# Fitting a minibinder to a SKP1-like protein

A phenylalanine stands among the nonpolar side chains of a helical surface on the target, a SKP1-like protein from flowering plants (Mesangiospermae). A 77-residue minibinder is modelled against this surface. Every structure and binding effect here is computed, not measured.

Target sequence: MSLPTSSLSKKITLRSSDDEIFEVDEEVLLECQTIKHMIDDGCANSIIPLPNVTGRIMVKVIEYCKRHLEVAEDKDEIFPIDGHQALKDWDTEFVKEVKKDHTVLFGLIMAANYLDMKNLMDLLCKSVANFN

Starting binder: NEEEDDELQRRFLERVSEEVDELDFSGVNEAQRKFLMGLMKYPVVQYFLPLGLDEKTAAKKVIAFMKKVIKKVVAAN

This is the structural model for those sequences.
Amino acid sequence: MSLPTSSLSKKITLRSSDDEIFEVDEEVLLECQTIKHMIDDGCANSIIPLPNVTGRIMVKVIEYCKRHLEVAEDKDEIFPIDGHQALKDWDTEFVKEVKKDHTVLFGLIMAANYLDMKNLMDLLCKSVANFN
Amino acid sequence: NEEEDDELQRRFLERVSEEVDELDFSGVNEAQRKFLMGLMKYPVVQYFLPLGLDEKTAAKKVIAFMKKVIKKVVAAN
Repeated sequence: MSLPTSSLSKKITLRSSDDEIFEVDEEVLLECQTIKHMIDDGCANSIIPLPNVTGRIMVKVIEYCKRHLEVAEDKDEIFPIDGHQALKDWDTEFVKEVKKDHTVLFGLIMAANYLDMKNLMDLLCKSVANFN
Repeated sequence: NEEEDDELQRRFLERVSEEVDELDFSGVNEAQRKFLMGLMKYPVVQYFLPLGLDEKTAAKKVIAFMKKVIKKVVAAN
């Protein structure tokens, strides 16, 4: 008999606009202010429908949030400038991949707005500002 | 029915496009403007019928969204 590790961390269940189900650790979603407010208000105990976010886009939102959580959990004050540079490099590659398909970029901007993800929105809009 | 919903969405898109086209795009280049006009159809399709909003409320949300994104793009230039 083993203690399921997932039972010790709170899971949030999301339903995409095309009915894909995502179970995500609560801590991953804290950069999504819309979801964080539901958590803080005690309104995240049932499935949260996301009518403006497809499953394809939700995968990318979760990827972004997981990567940014990894850096945030390194809270040691010696924690390094190279951790921030690695994140900036990751963000650069994330945007480079996303901007290859304008439909993906559209969906992510829309999701960042709905979920109130300030840092992701700023990153995506900087990508648009680089269009020529 | 779906045919009526498609026509409502198309008419809504046309009307809101005119409003978005009148927004202040000073500070964005032509490629950025073209991208932003393509972007606007996402909230048009998603805010109106799927959320059950009336046209006036949905249009206000689209306009607010587009103004926000234009401002952030200009700030990043």

That phenylalanine is Phe106. Pro51, Asn52 and all residues numbered above 100 belong to the target; the rest belong to the binder. Each design is compared with the parent sequence, the best so far, which stays in place unless a design improves on it.

## Helix 2 and the surface around Phe106

Problem: Phe35, on binder helix 2, nestles among His102, Leu105, Phe106, Ile109, Val128 and Phe131. Leu39 touches Phe106 and Ile109, Tyr47 meets Asn52 and Met110, and Phe65, on helix 3, covers Ile109, Met110 and Asn113. After F35I+L39H+Y47E+F65M, is binding more or less avid?

Solution: Much less avid, the prediction says. Ile35 misses Leu105, Ile109 and Val128, and Glu47 loses Asn52. His39 hydrogen-bonds to His102 but, like Met65, leaves Ile109. Lost nonpolar packing probably outweighs the new bond.

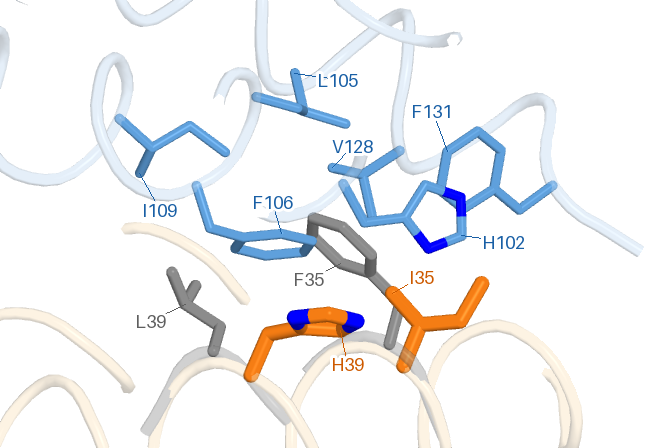
F35I and L39H near His102, Phe106 and Ile109, with old side chains gray, new ones orange and target residues blue. Only one of the repeated predictions is pictured each time, with dashes for its possible hydrogen bonds; the text goes by what most predictions agree on, which may be fewer bonds.

Problem: Ala31 touches Phe131 and Asn132, Gln32 hydrogen-bonds to the Ala129 backbone, and Lys68 bonds to Asn113. Should A31M+Q32W+F35Y+K68M leave binding intact or change it?

Solution: Change it, much for the worse by prediction. No reliable pose emerges. Larger side chains at 31, 32 and 35 may crowd the site, but no single mutation can be blamed.

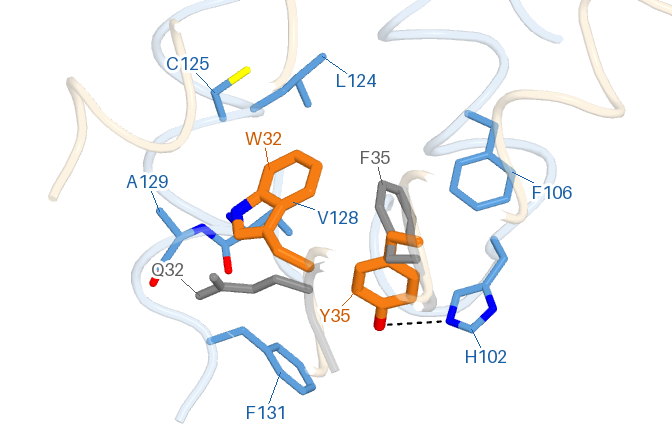
F35Y and Q32W near Phe106, Ala129 and Phe131.

Problem: Val69, on helix 3, only grazes Ile109 and Cys125. Is F35Y+L39N+F65L+V69L, which also alters the side chains covering Ile109, an upgrade?

Solution: No, it is a large predicted downgrade. The pose shifts, and Tyr35 keeps only Val128 and Phe131. Asn39 bonds to His102, Leu65 retains just Asn113, and Leu69 reaches Ile109. Disturbed packing around position 35 is a plausible cause.

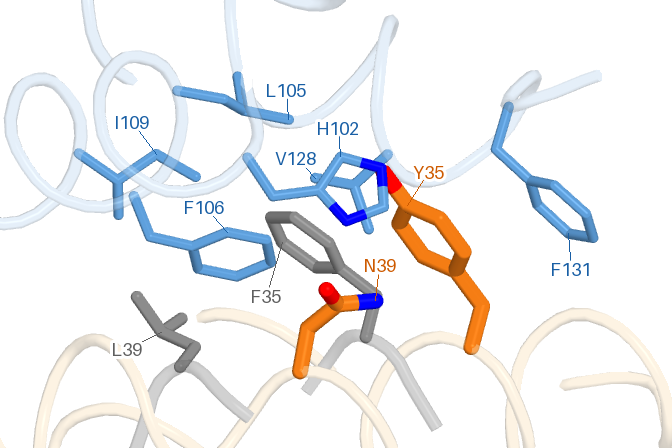
F35Y and L39N near His102, Phe106 and Val128.

Problem: What would you expect from F35Y alone, which adds a hydroxyl to the ring lying against Phe106 and Ile109?

Solution: Expect far weaker binding. Tyr35 loses both residues, Leu39 slips off Ile109, and Asn29 loses its hydrogen bond to the Phe131 backbone. This mostly nonpolar pocket probably lacks room or a bonding partner for the hydroxyl.

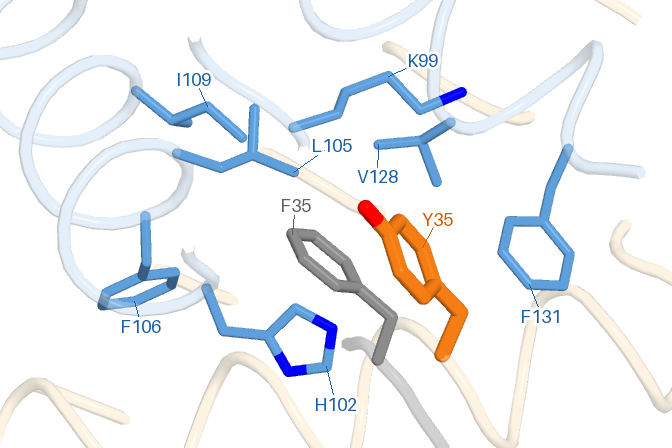
F35Y near Leu105, Phe106, Ile109 and Phe131.

Problem: Suppose A31I+Q32K+F35M replaces the residues gathered around Ala129 and Phe131. What happens to binding?

Solution: It is predicted to weaken greatly. Lys32 preserves the backbone bond, but Ile31 loses Phe131, and Met35 misses His102, Leu105 and Ile109. A flexible chain may fill this pocket less fully than a flat ring.

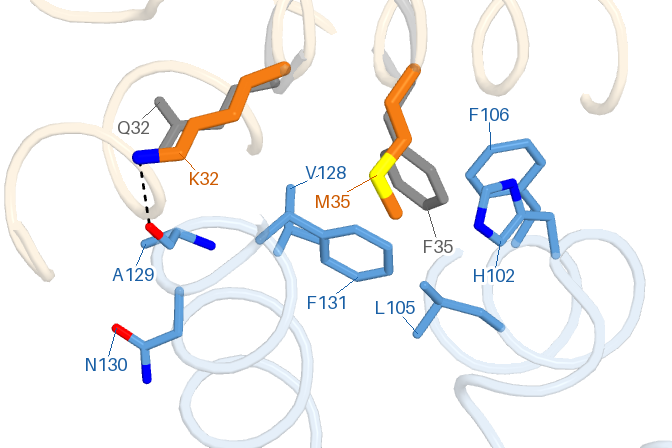
F35M and Q32K near Phe106, Ala129 and Phe131.

## Along helices 2 and 3

Problem: Tyr42 lies across Phe106, Gly107 and Met110, a turn beyond Leu39. After L39F+Y42L+V69N, is binding more or less avid?

Solution: Far less avid, the model suggests, and the pose is too uncertain to read. Removing the tyrosine ring or placing polar asparagine by Ile109 could be responsible.

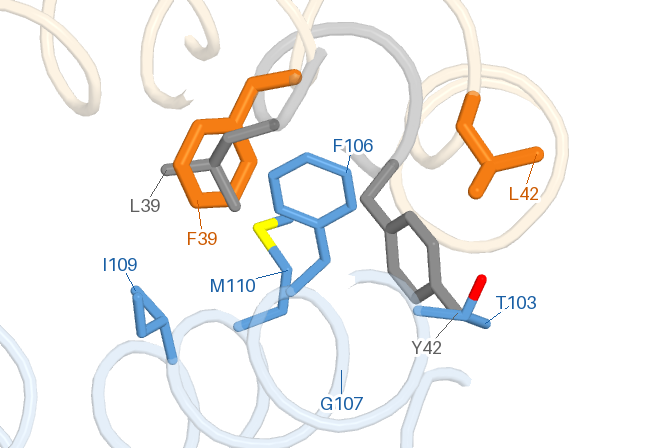
L39F and Y42L near Phe106, Ile109 and Met110.

Problem: Binder Leu51 touches target Pro51, while Leu39 meets Ile109 and Lys68 bonds to Asn113. Should L39I+L51Q+K68Y leave binding intact or change it?

Solution: Change it, for the worse by prediction. Ile39 keeps only Phe106, Gln51 makes no lasting contact, and Tyr68 trades the hydrogen bond for Met121. These losses may add up.

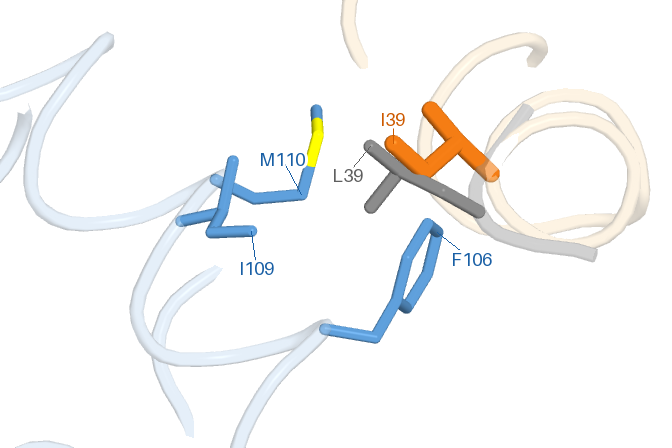
L39I near Phe106, Ile109 and Met110.

Problem: Ala76, late in helix 3, rests on Lys126. Is Q32M+Y42T+F65R+A76R, which also alters contacts with Ala129, Phe106 and Ile109, an upgrade?

Solution: No, it is a severe predicted downgrade, with no dependable pose. Arginine may suit neither the nonpolar Ile109 nor the positive Lys126, and threonine offers less surface than tyrosine.

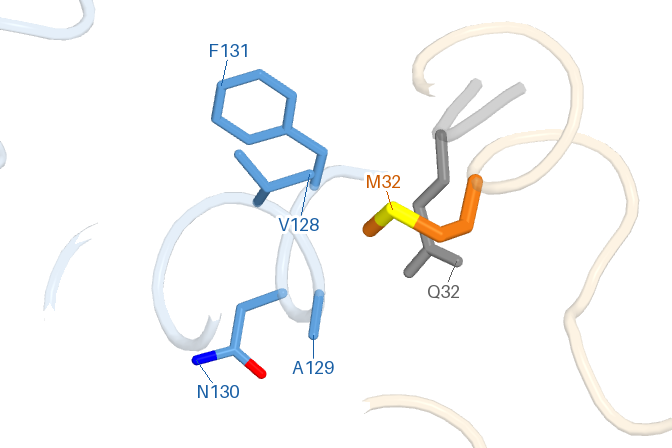
Q32M near Val128, Ala129 and Phe131.

Problem: Loop residue Asn29 and Gln32 both bond to the target backbone, while Leu39 and Leu51 make nonpolar contacts. What would you expect from N29E+Q32E+L39F+L51F?

Solution: Expect weaker binding. Phe39 adds Met110 and Phe51 adds Asn52 and Tyr114, but both backbone bonds vanish and Ala31 leaves Phe131 and Asn132. Loosening this end may cost more than the rings gain.

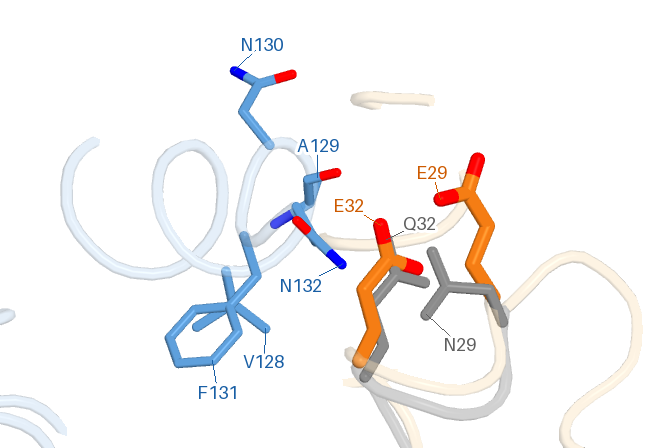
Q32E and N29E near Ala129, Phe131 and Asn132.

Problem: Gly38 skims Phe106, Phe65 covers Ile109, and Lys72 lies on Met121 and Cys125 while forming a salt bridge with Asp122. Suppose G38Q+F65H+K72R is introduced. What happens?

Solution: Binding would probably weaken sharply. Arg72 keeps the lysine's contacts, His65 loses Ile109, and Gln38 just brushes His102. New polarity beside the nonpolar patch may matter, though the contacts hardly explain so large a drop.

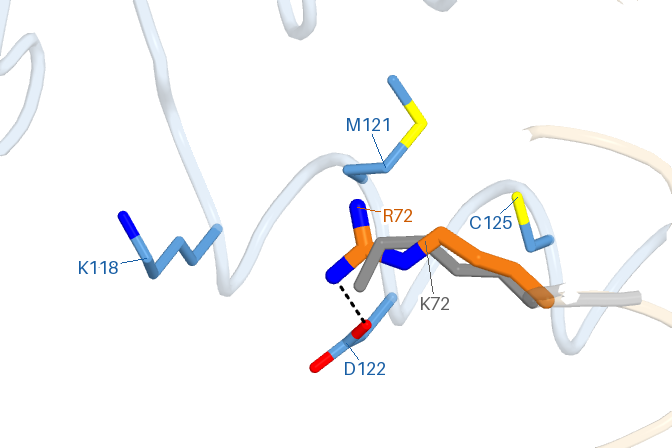
K72R near Met121, Asp122 and Cys125.

Problem: Val73 sits against Cys125, Val128 and Ala129, and Gln46 has no stable contact. After F35L+Q46H+L51Y+V73I, is binding more or less avid?

Solution: Much less avid, by prediction. Tyr51 and Ile73 keep their partners and His46 grazes Pro51, but Leu35 misses Leu105 and Ile109. An underfilled pocket is again the suspect.

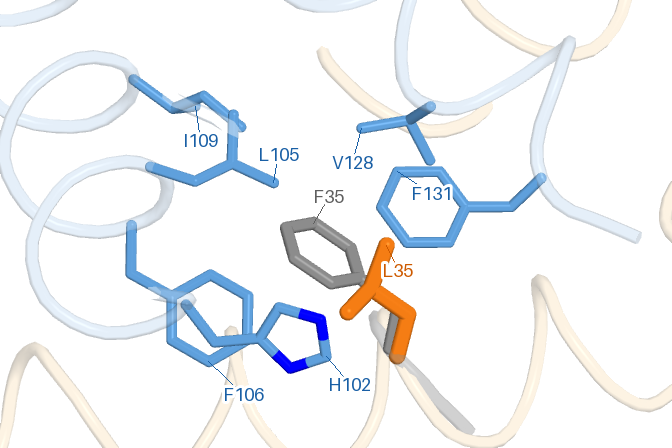
F35L near Leu105, Phe106 and Ile109.

Problem: Tyr42 and Tyr47 both lean on Met110, Asn29 bonds to Phe131, and Val69 skirts Cys125. Should N29W+Y42E+Y47L+V69I leave binding intact or change it?

Solution: Change it, with a large predicted loss. Glu42 keeps only Phe106, and Trp29 and Leu47 scarcely reach the target. Ile69 settles against Ile109, Met121 and Cys125, which apparently cannot make up for uncovering Met110.

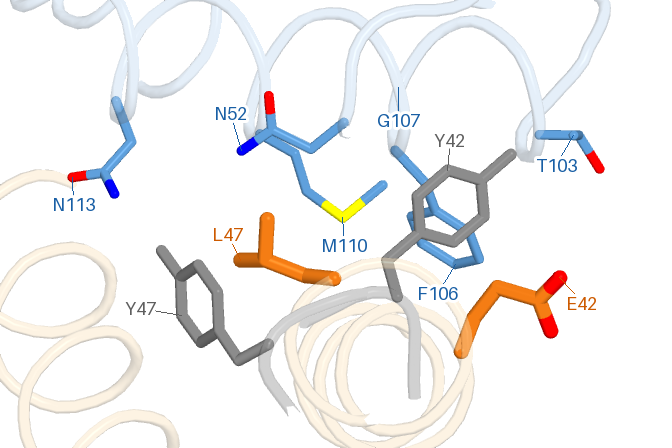
Y47L and Y42E near Asn52, Phe106 and Met110.

## The binder's ends and the Met110 side

Problem: Asn1, at the binder's amino terminus, has no steady target contact. Is N1S an upgrade?

Solution: Yes, it is a predicted upgrade, and it becomes the parent sequence. Ser1 also stays clear of the target, so contacts do not explain the gain.

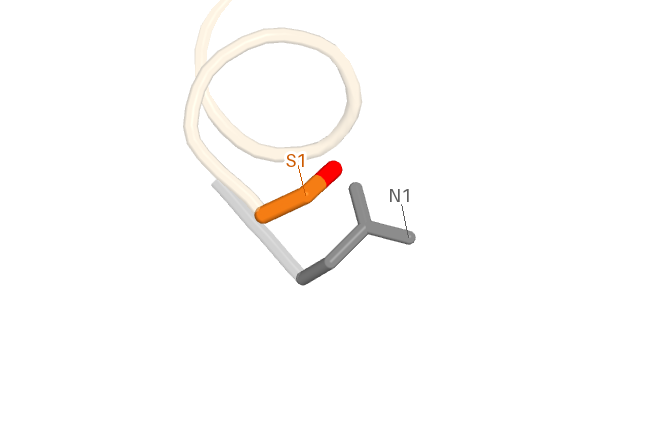
N1S, with the old binder laid onto the new pose and no target residue close enough to draw.

Problem: Pro43 joins Tyr42 on Met110, and Lys72 pairs with Asp122. What would you expect from Y42K+P43I+K72T?

Solution: Expect much weaker binding. Ile43 holds Met110, but Lys42 keeps only Phe106 and Thr72 only Cys125. As in other designs replacing Tyr42, losing its broad ring may contribute.

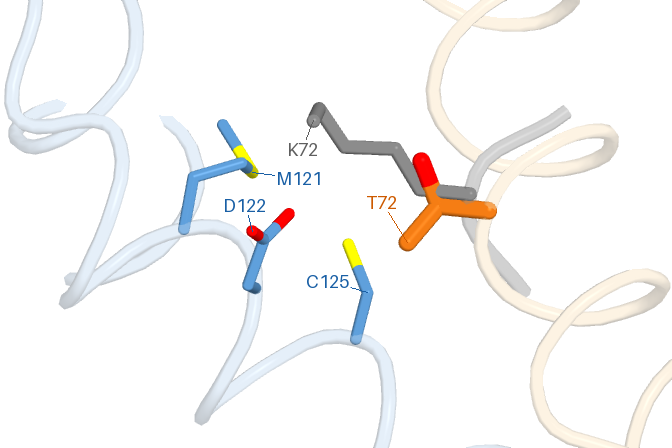
K72T near Met121, Asp122 and Cys125.

Problem: Arg15, on helix 1, and Pro50, on helix 2, make no lasting contact, and terminal Asn77 grazes Ala129. Suppose R15N+P50V+N77Q is introduced. What happens?

Solution: Binding would likely improve, and these mutations join the parent sequence. Val50 meets Pro51 and Gln77 rests on Ala129. Gln46 now bonds to Asn52 and touches Met110 as Tyr47 leaves both. Removing a proline may relax helix 2, but the credit cannot be divided.

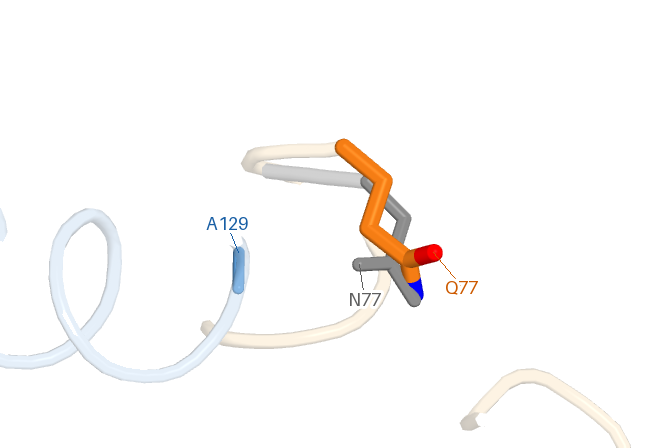
N77Q beside Ala129.

Problem: Gln9, on helix 1, and Leu49, on helix 2, have no steady target partner, while Phe65 covers Ile109, Met110 and Asn113. After Q9F+L49R+F65L, is binding more or less avid?

Solution: Far less avid, the model suggests. Leu65 touches Phe106 and Asn113, and both Asn29 and Ala31 let go of Phe131. Phe9 and Arg49 stay off the target, so any effect of theirs is presumably indirect.

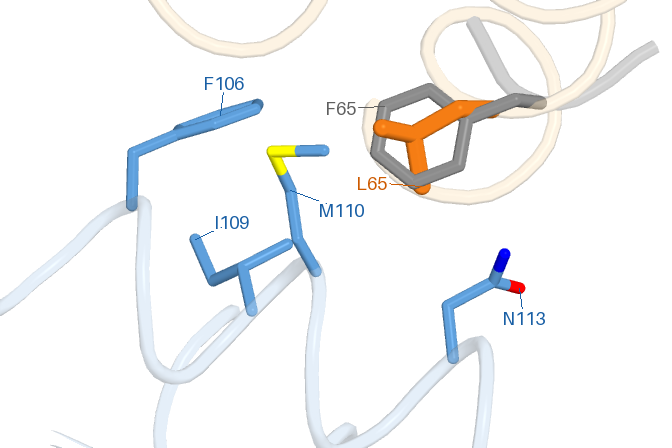
F65L near Phe106, Ile109, Met110 and Asn113.

Problem: Asp6, like Gln9, makes no stable target contact, while Pro43 and Phe65 share Met110. Should D6N+Q9F+P43L+F65L leave binding intact or change it?

Solution: Change it, for the better by prediction, giving a new parent sequence. Leu43 keeps Met110 and Leu65 only Asn113. Tyr42 regains Gly107 and Tyr47 regains Met110, while Gln46 loses Asn52 and Val50 loses Pro51. Leucine may suit the helix better than proline. Since the previous design also has Q9F+F65L, either L49R is harmful there or D6N+P43L compensates here.

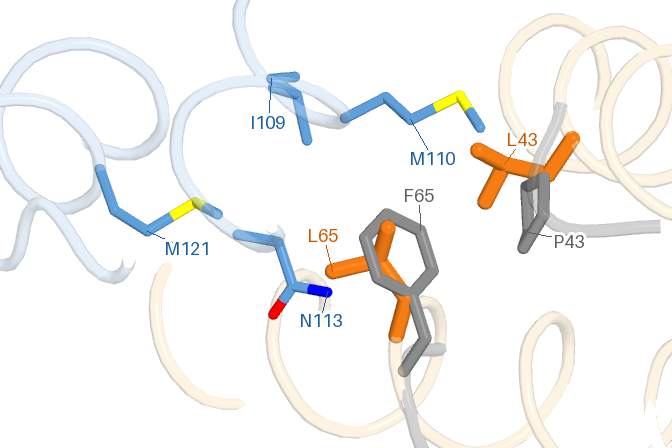
F65L and P43L near Ile109, Met110 and Asn113.

## Contacts around Cys125

Problem: Gln46 and Tyr47 touch Met110, and Val73 fits against Cys125, Val128 and Ala129. Is Q46S+Y47L+V73Y an upgrade?

Solution: No, it is a steep predicted downgrade, and no trustworthy pose results. Tyrosine may be too bulky for the valine's niche, while the smaller residues may expose Met110.

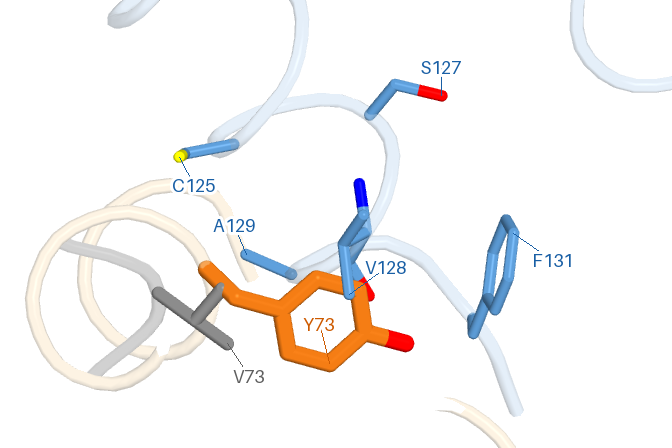
V73Y near Cys125, Val128 and Ala129, with the variant laid onto the earlier design's pose.

Problem: Asn29 bonds to Phe131, Ala31 touches Phe131 and Asn132, and Lys72 pairs with Asp122. What would you expect from N29T+A31K+K72S?

Solution: Expect roughly unchanged binding, so the parent sequence stays. Lys31 keeps both partners, Thr29 loses the hydrogen bond, and Ser72 touches only Cys125. That bond and the salt bridge appear dispensable in this combination.

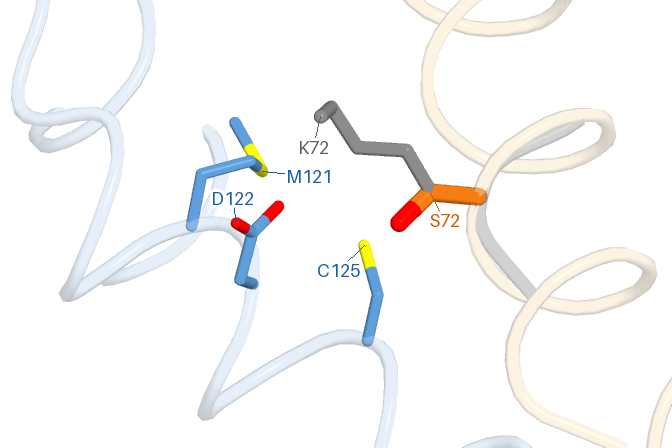
K72S near Met121, Asp122 and Cys125.

## What the target wants

The best design carries N1S+D6N+Q9F+R15N+P43L+P50V+F65L+N77Q. It has a confidently modelled interface and is predicted to bind far better than the starting binder.

Final binder: SEEEDNELFRRFLENVSEEVDELDFSGVNEAQRKFLMGLMKYLVVQYFLVLGLDEKTAAKKVIALMKKVIKKVVAAQ

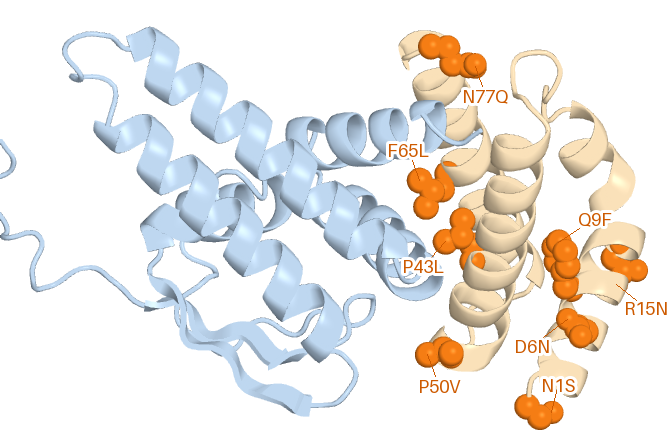
The final complex, with the target pale blue, the binder pale orange and side chains that differ from the start as orange spheres.

The predictions favor phenylalanine at binder position 35, filling the pocket lined by Leu105, Phe106, Ile109, Val128 and Phe131. Even an added hydroxyl is costly there, and every design with isoleucine, leucine or methionine in its place fares much worse.

On less direct evidence from combined mutations, they also favor nonpolar Leu39 against Phe106 and Ile109, aromatic Tyr42 across Phe106 and Met110, and compact Val73 beside Cys125. The best design retains the hydrogen bonds from Gln32 to the Ala129 backbone and from Lys68 to Asn113. Leucine is accepted at 43 and 65, positions 29, 31 and 72 allow some latitude, and both improving combinations replace a proline in helix 2.

The predictions argue against shrinking the rings at 35 and 42, placing polar or charged side chains at 39, 42 or 65, and crowding position 73.